The starting design was an antibody Fv that sat against a helix of putative actin-depolymerizing factor 11, a flowering-plant (Mesangiospermae) protein, and held it mainly through VH. All structures and effects on binding described here were computed, and are best taken as plausible estimates, since none was measured.

Target sequence: MVLHDDCKLTFLELKERRTFRSIVYKIEDNMQVIVEKHHYKKMHGEREQSYEEFANSLPADECRYAILDIEFVPGERKICFIAWSPSTAKMRKKMIYSSTKDRFKRELDGIQVEFHATDLTDISLDAIRRRIN

Starting design: VH: QVQLVQSGAEVKKPGASVKVSCKASGYTFTSYFINWMRQAPGQGLEWMGWIFSGIGLTTYADKFQGRVTFTLDTSISTAYMELSRLRSDDTAVYYCAREPYSDDSDAFDYWGQGTLVTVSS VL: DVVMTQSPLSLPVTLGQPASISCRSSQSRLPGGGPIHVHWYLQKPGQSPQLLIYLNSNRYSGVPDRFSGSGSGTDFTLKISRVEAEDVGVYYCMQLTPSPDTFGQGTKLEIK

Predicted structure:
């Protein structure tokens, strides 16, 4: 497993500058982890609209890793790691993502909460709020 | 041109081990699973497990768990299957086949030529 | 484990006539919004298996259009519209979702 340089750089920009609210990572054919998508933090910070943009970027039948910067209470931001593993994804790919997860997480310093999700109900705003509080 | 070339036939005694090689060429070795099958004389195909060439992750069929080991040498694009504590009913032709990682297909599109392993006392 | 049951196990066919091979799974193969992971292979005499049909109904590159695959649920079929001499061999269906991978017993196709 090899990380494209953008993986750490994009994460640091989310973590330190808060430019991005979310990042979606993909393991490519050459076993390189890349940044597939990122979503900017909105000017006015509408949580539901920002969350829906992130959630809609997760494919229904493919695995991904994701980072979500969420703040339900001002000053209490959390950096969440999401292992997205939908039930309809290729089984062998689910096993690859599961086996490389901890190695990838170790490259991203500052993750506070981890979710394993097989559908969007596992990472709904309510589910995230319950876990963080 | 995609090719999987296996090592030659082997004759073994019960209790011994055998190691079959599968050398890949013509594609990016680390982007594929290598599946191992065997076929006893006059019988059908039996899946033994897979190894993912990118990271060495393995899965073994329950029947072979504890007796089979899959390994890699990625520097020469080669996969290995080692079967230990051989019995006469392990006599079979052993095949390697590749399976794509990135493709929505999980069919085995290229197979090695097979390796006959004969176990006789 | 999913058991794949082929019928017939032996299939003598007159040259130029159609052939049909059935594969039945012990569990339903209804996709949860995805493709059906059932594949067909041909093993010609003295050769390694070769891929014919992948994902139930897709012909692999170079496979003649006289071969077709279909099915859903528990029942899958491989059809040959006109059998030619080079079609002789053993046909296997395979599934790999869920694990472990399982093959049918094989159907030996012969020319009468």
């Amino acid at each position: 497993m090899v990380l494209h340089d953008d993986c750490k750089l994009t994460f640091l920009e989310l973590k330190e500058r808060r430019t991005f609210r979310s990042i979606v990572y993909k393991i490519e054919d050459n076993m390189q982890v890349i940044v597939e998508k990122h979503h900017y933090k909105k000017m006015h910070g509408e949580r539901e609209q920002s969350y829906e943009e992130f959630a809609n970027s997760l494919p229904a039948d493919e695995c991904r890793y994701a980072i979500l910067d969420i703040e339900f209470v001002p000053g209490e931001r959390k950096i969440c790691f999401i292992a997205w593993s939908p039930s309809t994804a290729k089984m062998r790919k689910k096993m690859i993502y599961s086996s490389t997860k901890d190695r990838f997480k170790r490259e991203l310093d500052g993750i506070q909460v981890e979710f394993h999700a097989t559908d969007l109900t596992d990472i709904s705003l309510d589910a995230i709020r319950r876990r963080i509080n | 041109q995609v090719q999987l070339v296996q090592s030659g036939a082997e004759v073994k005694k019960p209790g011994a081990s055998v190691k079959v090689s599968c050398k890949a060429s013509g594609y990016t070795f680390t982007s594929y699973f290598i599946n191992w099958m065997r076929q006893a004389p006059g019988q059908g195909l039996e899946w033994m497990g897979w190894i993912f060439s990118g990271i060495g992750l393995t899965t073994y069929a329950d029947k072979f768990q504890g007796r089979v080991t899959f390994t890699l040498d990625t520097s020469i694009s080669t996969a290995y299957m080692e079967l230990s504590r051989l019995r006469s009913d392990d006599t079979a032709v052993y095949y390697c086949a590749r399976e794509p990682y990135s493709d929505d297909s999980d069919a085995f599109d290229y197979w090695g030529q097979g390796t006959l392993v004969t176990v006789s006392s | 484990d999913v058991v794949m049951t082929q019928s017939p196990l032996s299939l003598p066919v007159t040259l130029g006539q159609p052939a049909s091979i059935s594969c039945r799974s012990s569990q339903s193969r209804l996709p949860g919004g995805g493709p059906i992971h059932v594949h067909w292979y041909l093993q010609k005499p003295g050769q390694s298996p070769q891929l014919l049909i992948y994902l139930n109904s897709n012909r692999y590159s170079g496979v003649p259009d006289r071969f077709s695959g279909s099915g859903s649920g528990t029942d899958f079929t491989l059809k040959i519209s006109r059998v030619e001499a080079e079609d002789v061999g053993v046909y296997y269906c395979m599934q790999l979702t869920p694990s472990p991978d399982t093959f049918g017993q094989g159907t030996k196709l012969e020319i009468k």

Numbering is sequential along each chain; antibody residues are marked VH or VL, and unmarked residues belong to the target. Arg92 lay at the center of the site, forming salt bridges with VH Glu99 and VL Asp101, hydrogen bonding to VH Asn35 and resting against VH Phe33 and VH Trp50. Beside it, CDR-H2 covered a nonpolar patch made of Met31, Met95 and Ile96, while CDR-H3 met Asp29, Lys90 and Lys93. Each round mutated the best design so far, called the reference, and was judged against it.

Round 1 made VH F33Y, adding a hydroxyl to the CDR-H1 ring that lay against Arg92 and Ile96. The mutation was predicted to be neutral and was not kept. Tyrosine stayed on Arg92 but left Ile96. Elsewhere, hydrogen bonds to Asp29 and Lys90 disappeared while VH Asp106 gained a salt bridge to Lys90, so the changes may have canceled.

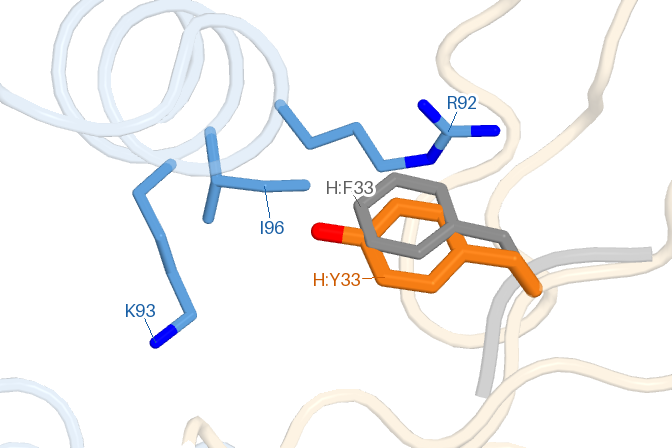
VH F33Y, with the old side chain in gray, the new one in orange, and target residues Arg92, Lys93 and Ile96 in blue. The close-ups each come from a single predicted structure, whose polar contacts are dashed; the text goes by what most predictions agree on, which may be fewer bonds.

Round 2 tried VH F52L + S102D. The phenylalanine, in CDR-H2, covered Met31 and Ile96, whereas the CDR-H3 serine only grazed Asp29 and Lys93. Predicted binding was reduced, and the complex could not be modelled reliably. Leucine may have covered the patch less well, though the added charge could also have been responsible.

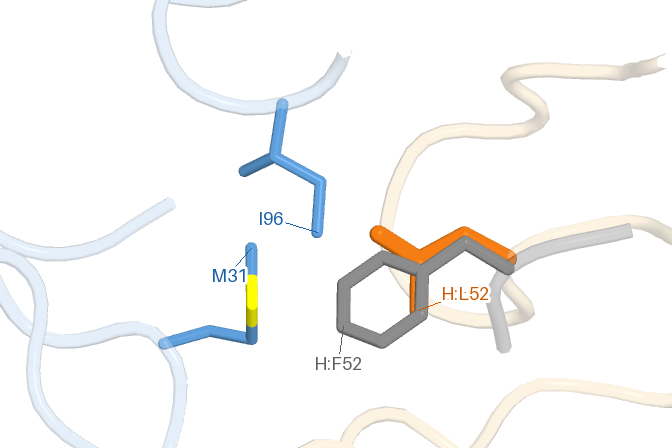
VH F52L beside Met31 and Ile96.

In round 3, VH E99G removed the CDR-H3 side chain that paired with both Lys90 and Arg92. This was predicted to be strongly deleterious. No dependable binding geometry emerged, probably because the two basic residues had lost their shared counter-charge; glycine may also have loosened the loop.

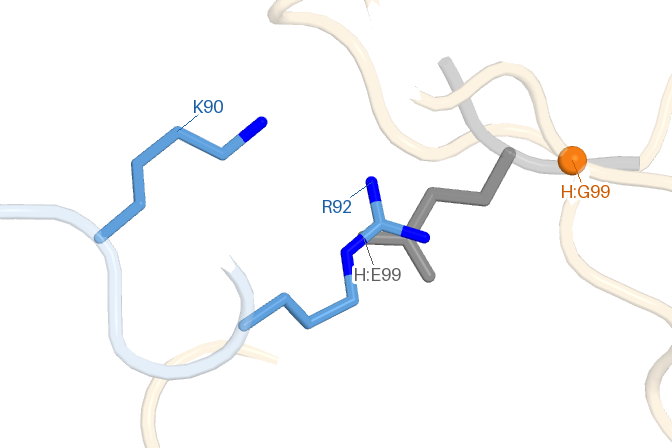
VH E99G beside Lys90 and Arg92.

Round 4 placed VL L96N in CDR-L3, where leucine made only marginal contact with Arg92. Predicted binding was unchanged, and the reference stood. Asparagine was just as peripheral, and although VH Phe33 slipped off Ile96, the site seemed to tolerate a neutral polar group here.

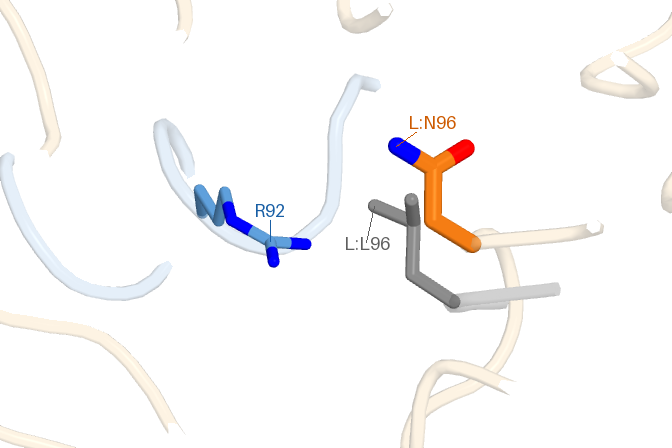
VL L96N near Arg92.

Round 5 combined VH S31H + L57Y. The CDR-H1 serine hydrogen bonded to the backbone of Asp29, and the CDR-H2 leucine lay on Met95, Ile96 and Ser99. The variant came out far behind in the prediction, with no trustworthy placement on the target. Either ring might have crowded a space suited to a smaller residue.

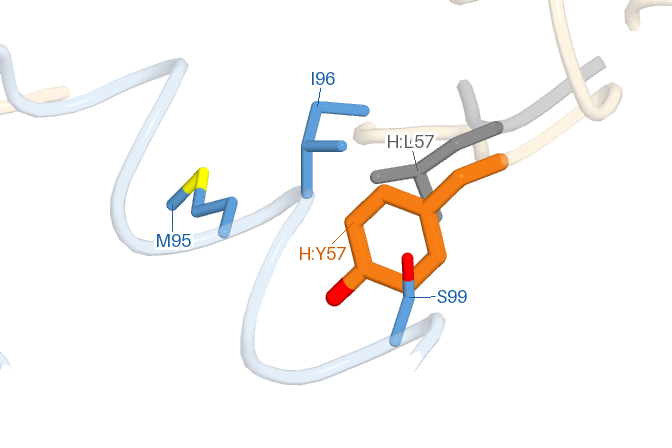
VH L57Y with Met95, Ile96 and Ser99.

Round 6, VH F52M + L57W, changed two residues flanking Ile96, the first also touching Met31 and the second Met95 and Ser99. The pair was predicted to be very harmful, and its position on the target was uncertain. Both replacements were hydrophobic, which suggested that the patch required a particular shape as well as nonpolar character.

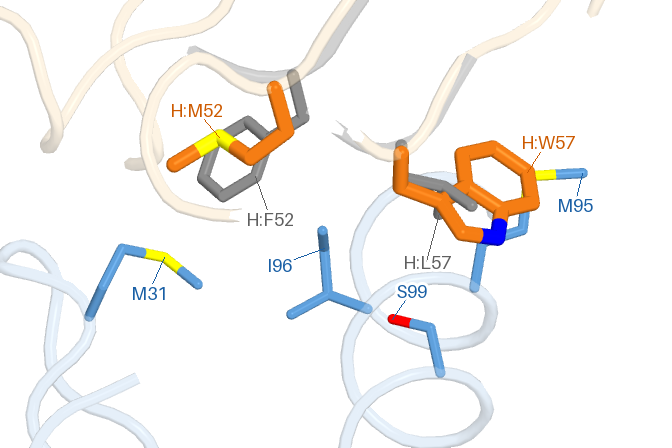
VH F52M + L57W with Met31, Met95, Ile96 and Ser99.

Round 7 introduced two acids with VH F33E + S105D, replacing the ring on Arg92 and Ile96 and a CDR-H3 serine that brushed Lys90. Predicted binding was greatly reduced, leaving no credible structure to inspect. Acids might seem suited to so basic a site, but the cost of losing the ring and burying charge near Ile96 may have outweighed any attraction.

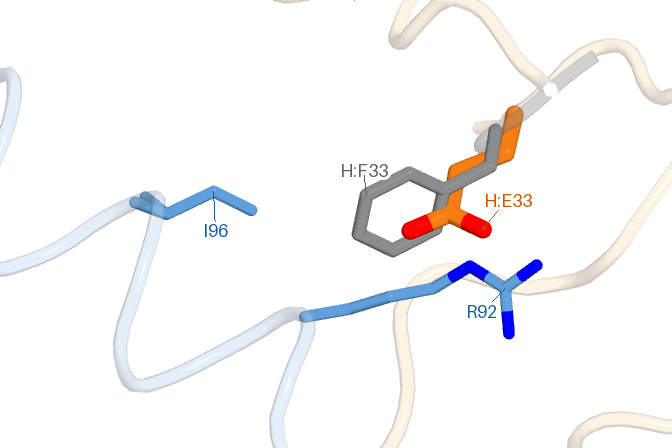
VH F33E beside Arg92 and Ile96.

Round 8 tested VH G54I + Y101V. The CDR-H2 glycine scarcely reached Met31, while the CDR-H3 tyrosine spread over Asp29, Lys93 and Ile96. The pair was predicted to be beneficial and became the reference. VH Ile54 settled against Asn30 and Met31, and VH Val101 kept the Asp29 contact while its backbone hydrogen bonded to Lys93. Around them, VH Ile55 shifted from Ile96 to Met31, the VH Ser105 backbone bonded to Lys90, VL Pro35 reached Asp61, and VH Ser31 released Asp29. Fuller cover of Met31 and a better seated CDR-H3 were both plausible causes, which this round could not separate.

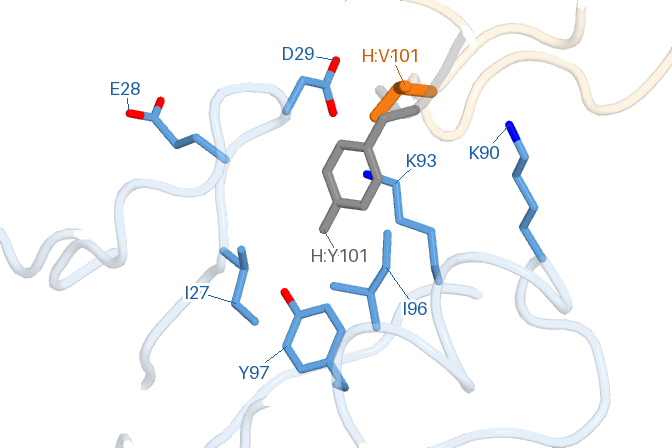
VH Y101V among target residues including Asp29, Lys90, Lys93 and Ile96.

In round 9, VL P98Q replaced a CDR-L3 proline that lightly touched Met91. It came out ahead in the prediction and was carried forward. Glutamine touched Met91 just as lightly, so the contacts did not explain the gain.

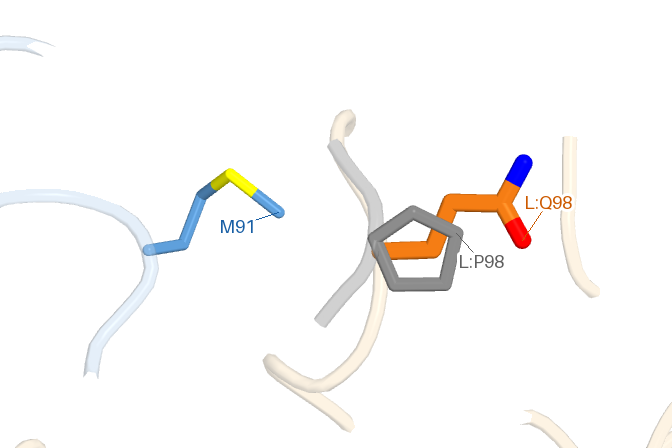
VL P98Q near Met91.

Round 10 made VH D103N + VL S99L. The CDR-H3 aspartate formed a salt bridge with Lys93 but also pressed against the like-charged Glu62; the CDR-L3 serine skimmed Met91 and Met95. Predicted binding was improved, and this variant became the reference. Asparagine stayed against Glu62 and Lys93 without the salt bridge, leucine nestled against both methionines, and VH Thr59 also reached Met95. Relief of repulsion, added nonpolar contact or both probably accounted for the result.

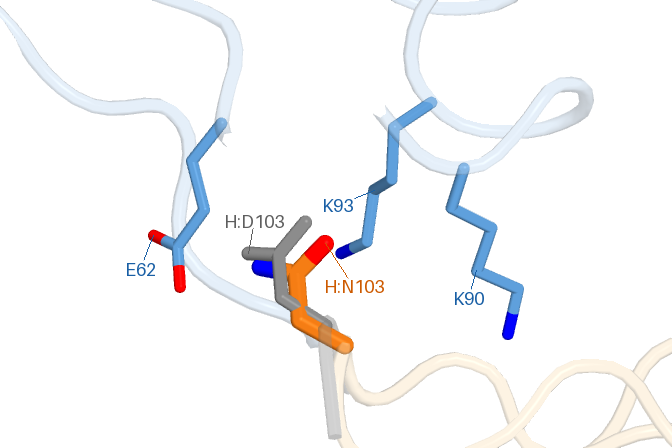
VH D103N with Glu62, Lys90 and Lys93.

Round 11, VH N103D + VL H37E, altered the asparagine lying on Glu62 and Lys93 and a CDR-L1 histidine that hydrogen bonded to the Thr88 backbone. The combination was predicted to be strongly deleterious. Aspartate regained the Lys93 salt bridge along with the repulsion from Glu62, and glutamate gave up the Thr88 bond for a faint contact with Lys90. That lysine changed partners, trading its salt bridge with VH Glu99 for one with VH Asp106. Either new acid could have upset this polar network.

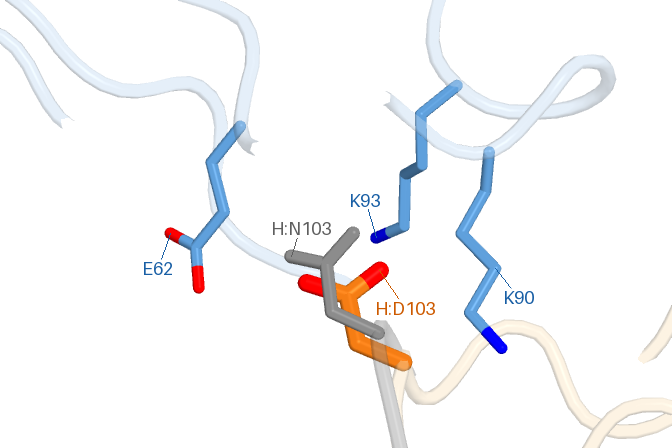
VH N103D with Glu62, Lys90 and Lys93.

Round 12 paired VH E99G + V101Y, changing the glutamate that bridged Lys90 and Arg92 and the valine that met Asp29 and Lys93. It came out far behind in the prediction, and no reliable arrangement was found. As in round 3, losing the salt bridges was a likely cause, though tyrosine may have contributed.

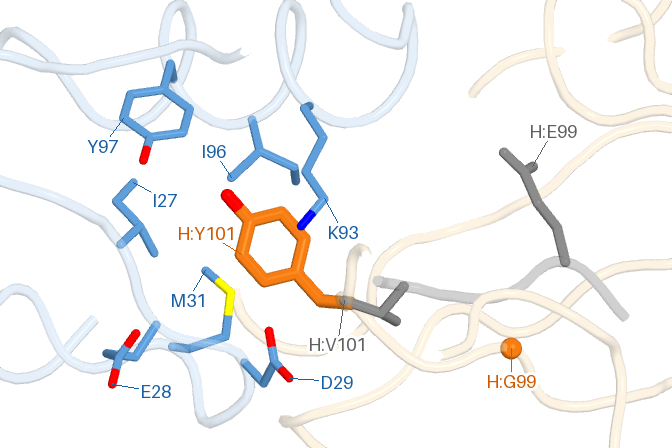
VH E99G + V101Y, with target residues including Asp29, Met31, Lys93 and Ile96.

Round 13 tried VH V101Y + N103L, where valine had touched Asp29, asparagine had touched Glu62, and both had engaged Lys93. Predicted binding was sharply reduced. Tyrosine extended to Met31 and Ile96 and leucine to Lys90, but VL Pro35 left Asp61 and VL His37 lost its bond to Thr88. The bulkier CDR-H3 may have gained its contacts by displacing CDR-L1.

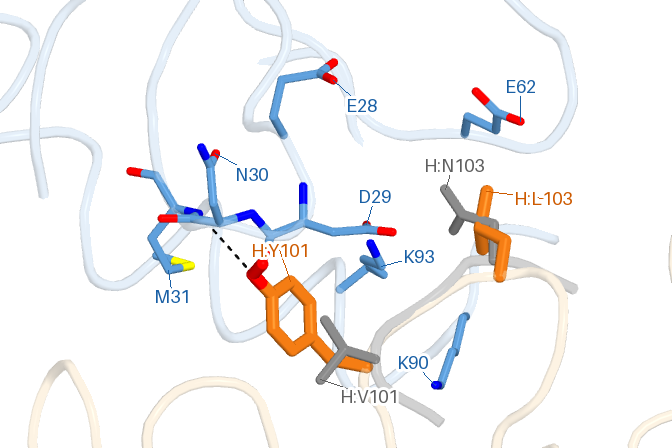
VH V101Y + N103L, with target residues including Asp29, Met31, Glu62, Lys90 and Lys93.

In round 14, VH F52N + VL L96R replaced the ring over Met31 and Ile96 and a leucine at the fringe of Met91 and Arg92. This was predicted to be very harmful. Asparagine hardly reached the patch, the new arginine stood close to Arg92, and VH Glu99 lay less snugly against that residue. Lost nonpolar cover and repulsion between positive charges were both likely contributors.

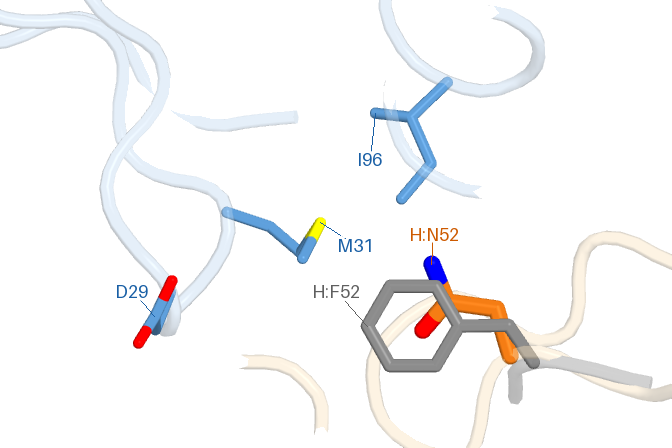
VH F52N with Asp29, Met31 and Ile96.

Round 15 made VH V101Y alone, at the valine that rested on Asp29 and bonded to Lys93 through its backbone. The variant came out far behind in the prediction. Tyrosine lay across Asp29, Lys93 and Ile96, and its backbone bond moved to Lys90. Meanwhile VH Glu99 lost its salt bridge to Lys90, VH Phe33 left Ile96, and VH Asn103 left Glu62. The large ring apparently disturbed more valuable interactions than it made, supporting a role for valine in round 8.

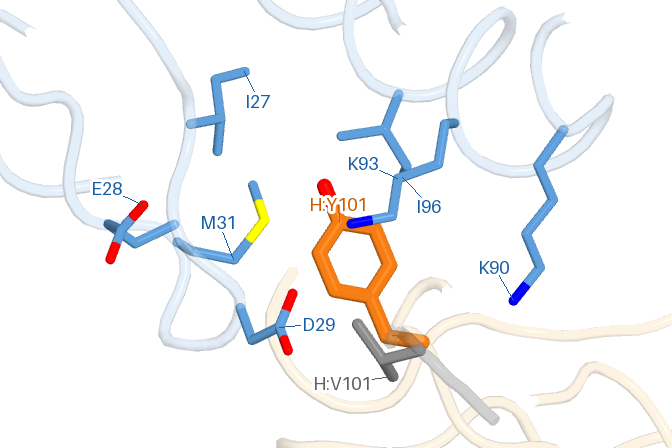
VH V101Y among target residues including Asp29, Lys90, Lys93 and Ile96.

Round 16, VH I54G + V101Y, restored the starting residues in place of the isoleucine on Met31 and the valine at Asp29 and Lys93. Predicted binding was greatly reduced. Glycine made no lasting contact, while tyrosine touched Ile27, Asp29, Met31, Lys93 and Ile96. VH Ile55 lost Met31, VH Asn103 lost Glu62, and VL Pro31 lost Thr88. Since tyrosine alone had been so costly, the share due to glycine remained unclear.

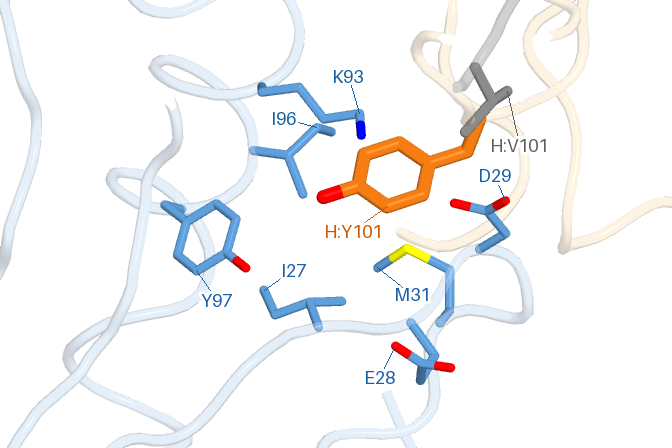
VH V101Y among target residues including Ile27, Asp29, Met31, Lys93 and Ile96.

Round 17 put VL G34R into CDR-L1, at a glycine that just reached Thr88. It was predicted to be strongly deleterious. Arginine lay against Thr88 and Lys90, bringing two positive charges together. Lys90 lost its bonds to VH Glu99 and the VH Pro100 backbone, and VH Asn103 left Lys93. Repulsion probably pushed Lys90 away from its partners.

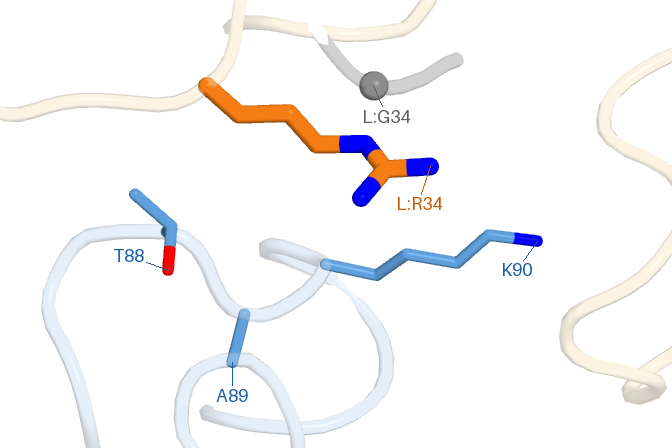
VL G34R near Thr88, Ala89 and Lys90, with the old binder laid onto the new pose.

The best design overall was the reference set in round 10, carrying VH G54I + Y101V + D103N and VL P98Q + S99L. It came out far ahead of the start in the prediction, with a confidently modelled interface.

Final design: VH: QVQLVQSGAEVKKPGASVKVSCKASGYTFTSYFINWMRQAPGQGLEWMGWIFSIIGLTTYADKFQGRVTFTLDTSISTAYMELSRLRSDDTAVYYCAREPVSNDSDAFDYWGQGTLVTVSS VL: DVVMTQSPLSLPVTLGQPASISCRSSQSRLPGGGPIHVHWYLQKPGQSPQLLIYLNSNRYSGVPDRFSGSGSGTDFTLKISRVEAEDVGVYYCMQLTQLPDTFGQGTKLEIK

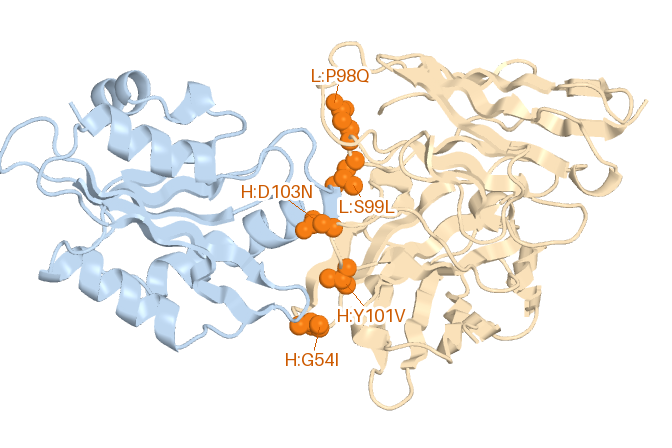
The whole final complex, with the target in pale blue, the binder in pale orange and the side chains that differ from the start as orange spheres.

Taken together, the predictions favored a binder organized around Lys90 and Arg92. An acid at VH 99 paired with both, supported at Arg92 by VL Asp101, VH Asn35 and aromatic rings at VH 33 and VH 50, with phenylalanine or tyrosine serving at VH 33. The neighboring methionines and Ile96 were best covered by well-fitted nonpolar residues, namely VH Phe52, VH Ile54, VH Ile55, VH Leu57 and VL Leu99, though none of these was tested alone. CDR-H3 did best with compact valine at VH 101, neutral asparagine at VH 103 and its backbone bonded to Lys90 and Lys93. Glutamine was preferred to proline at VL 98, for no evident reason.

The predictions disfavored removing the central acid, placing tyrosine at VH 101 and bringing positive charge up to Lys90. On the weaker evidence of paired mutations, they also argued against positive charge beside Arg92, an acid next to Glu62 or in place of VH Phe33 or VL His37, loss of the ring at VH 52, and large rings at VH 57. Added contact at one position was a poor trade when it disturbed the interactions around it.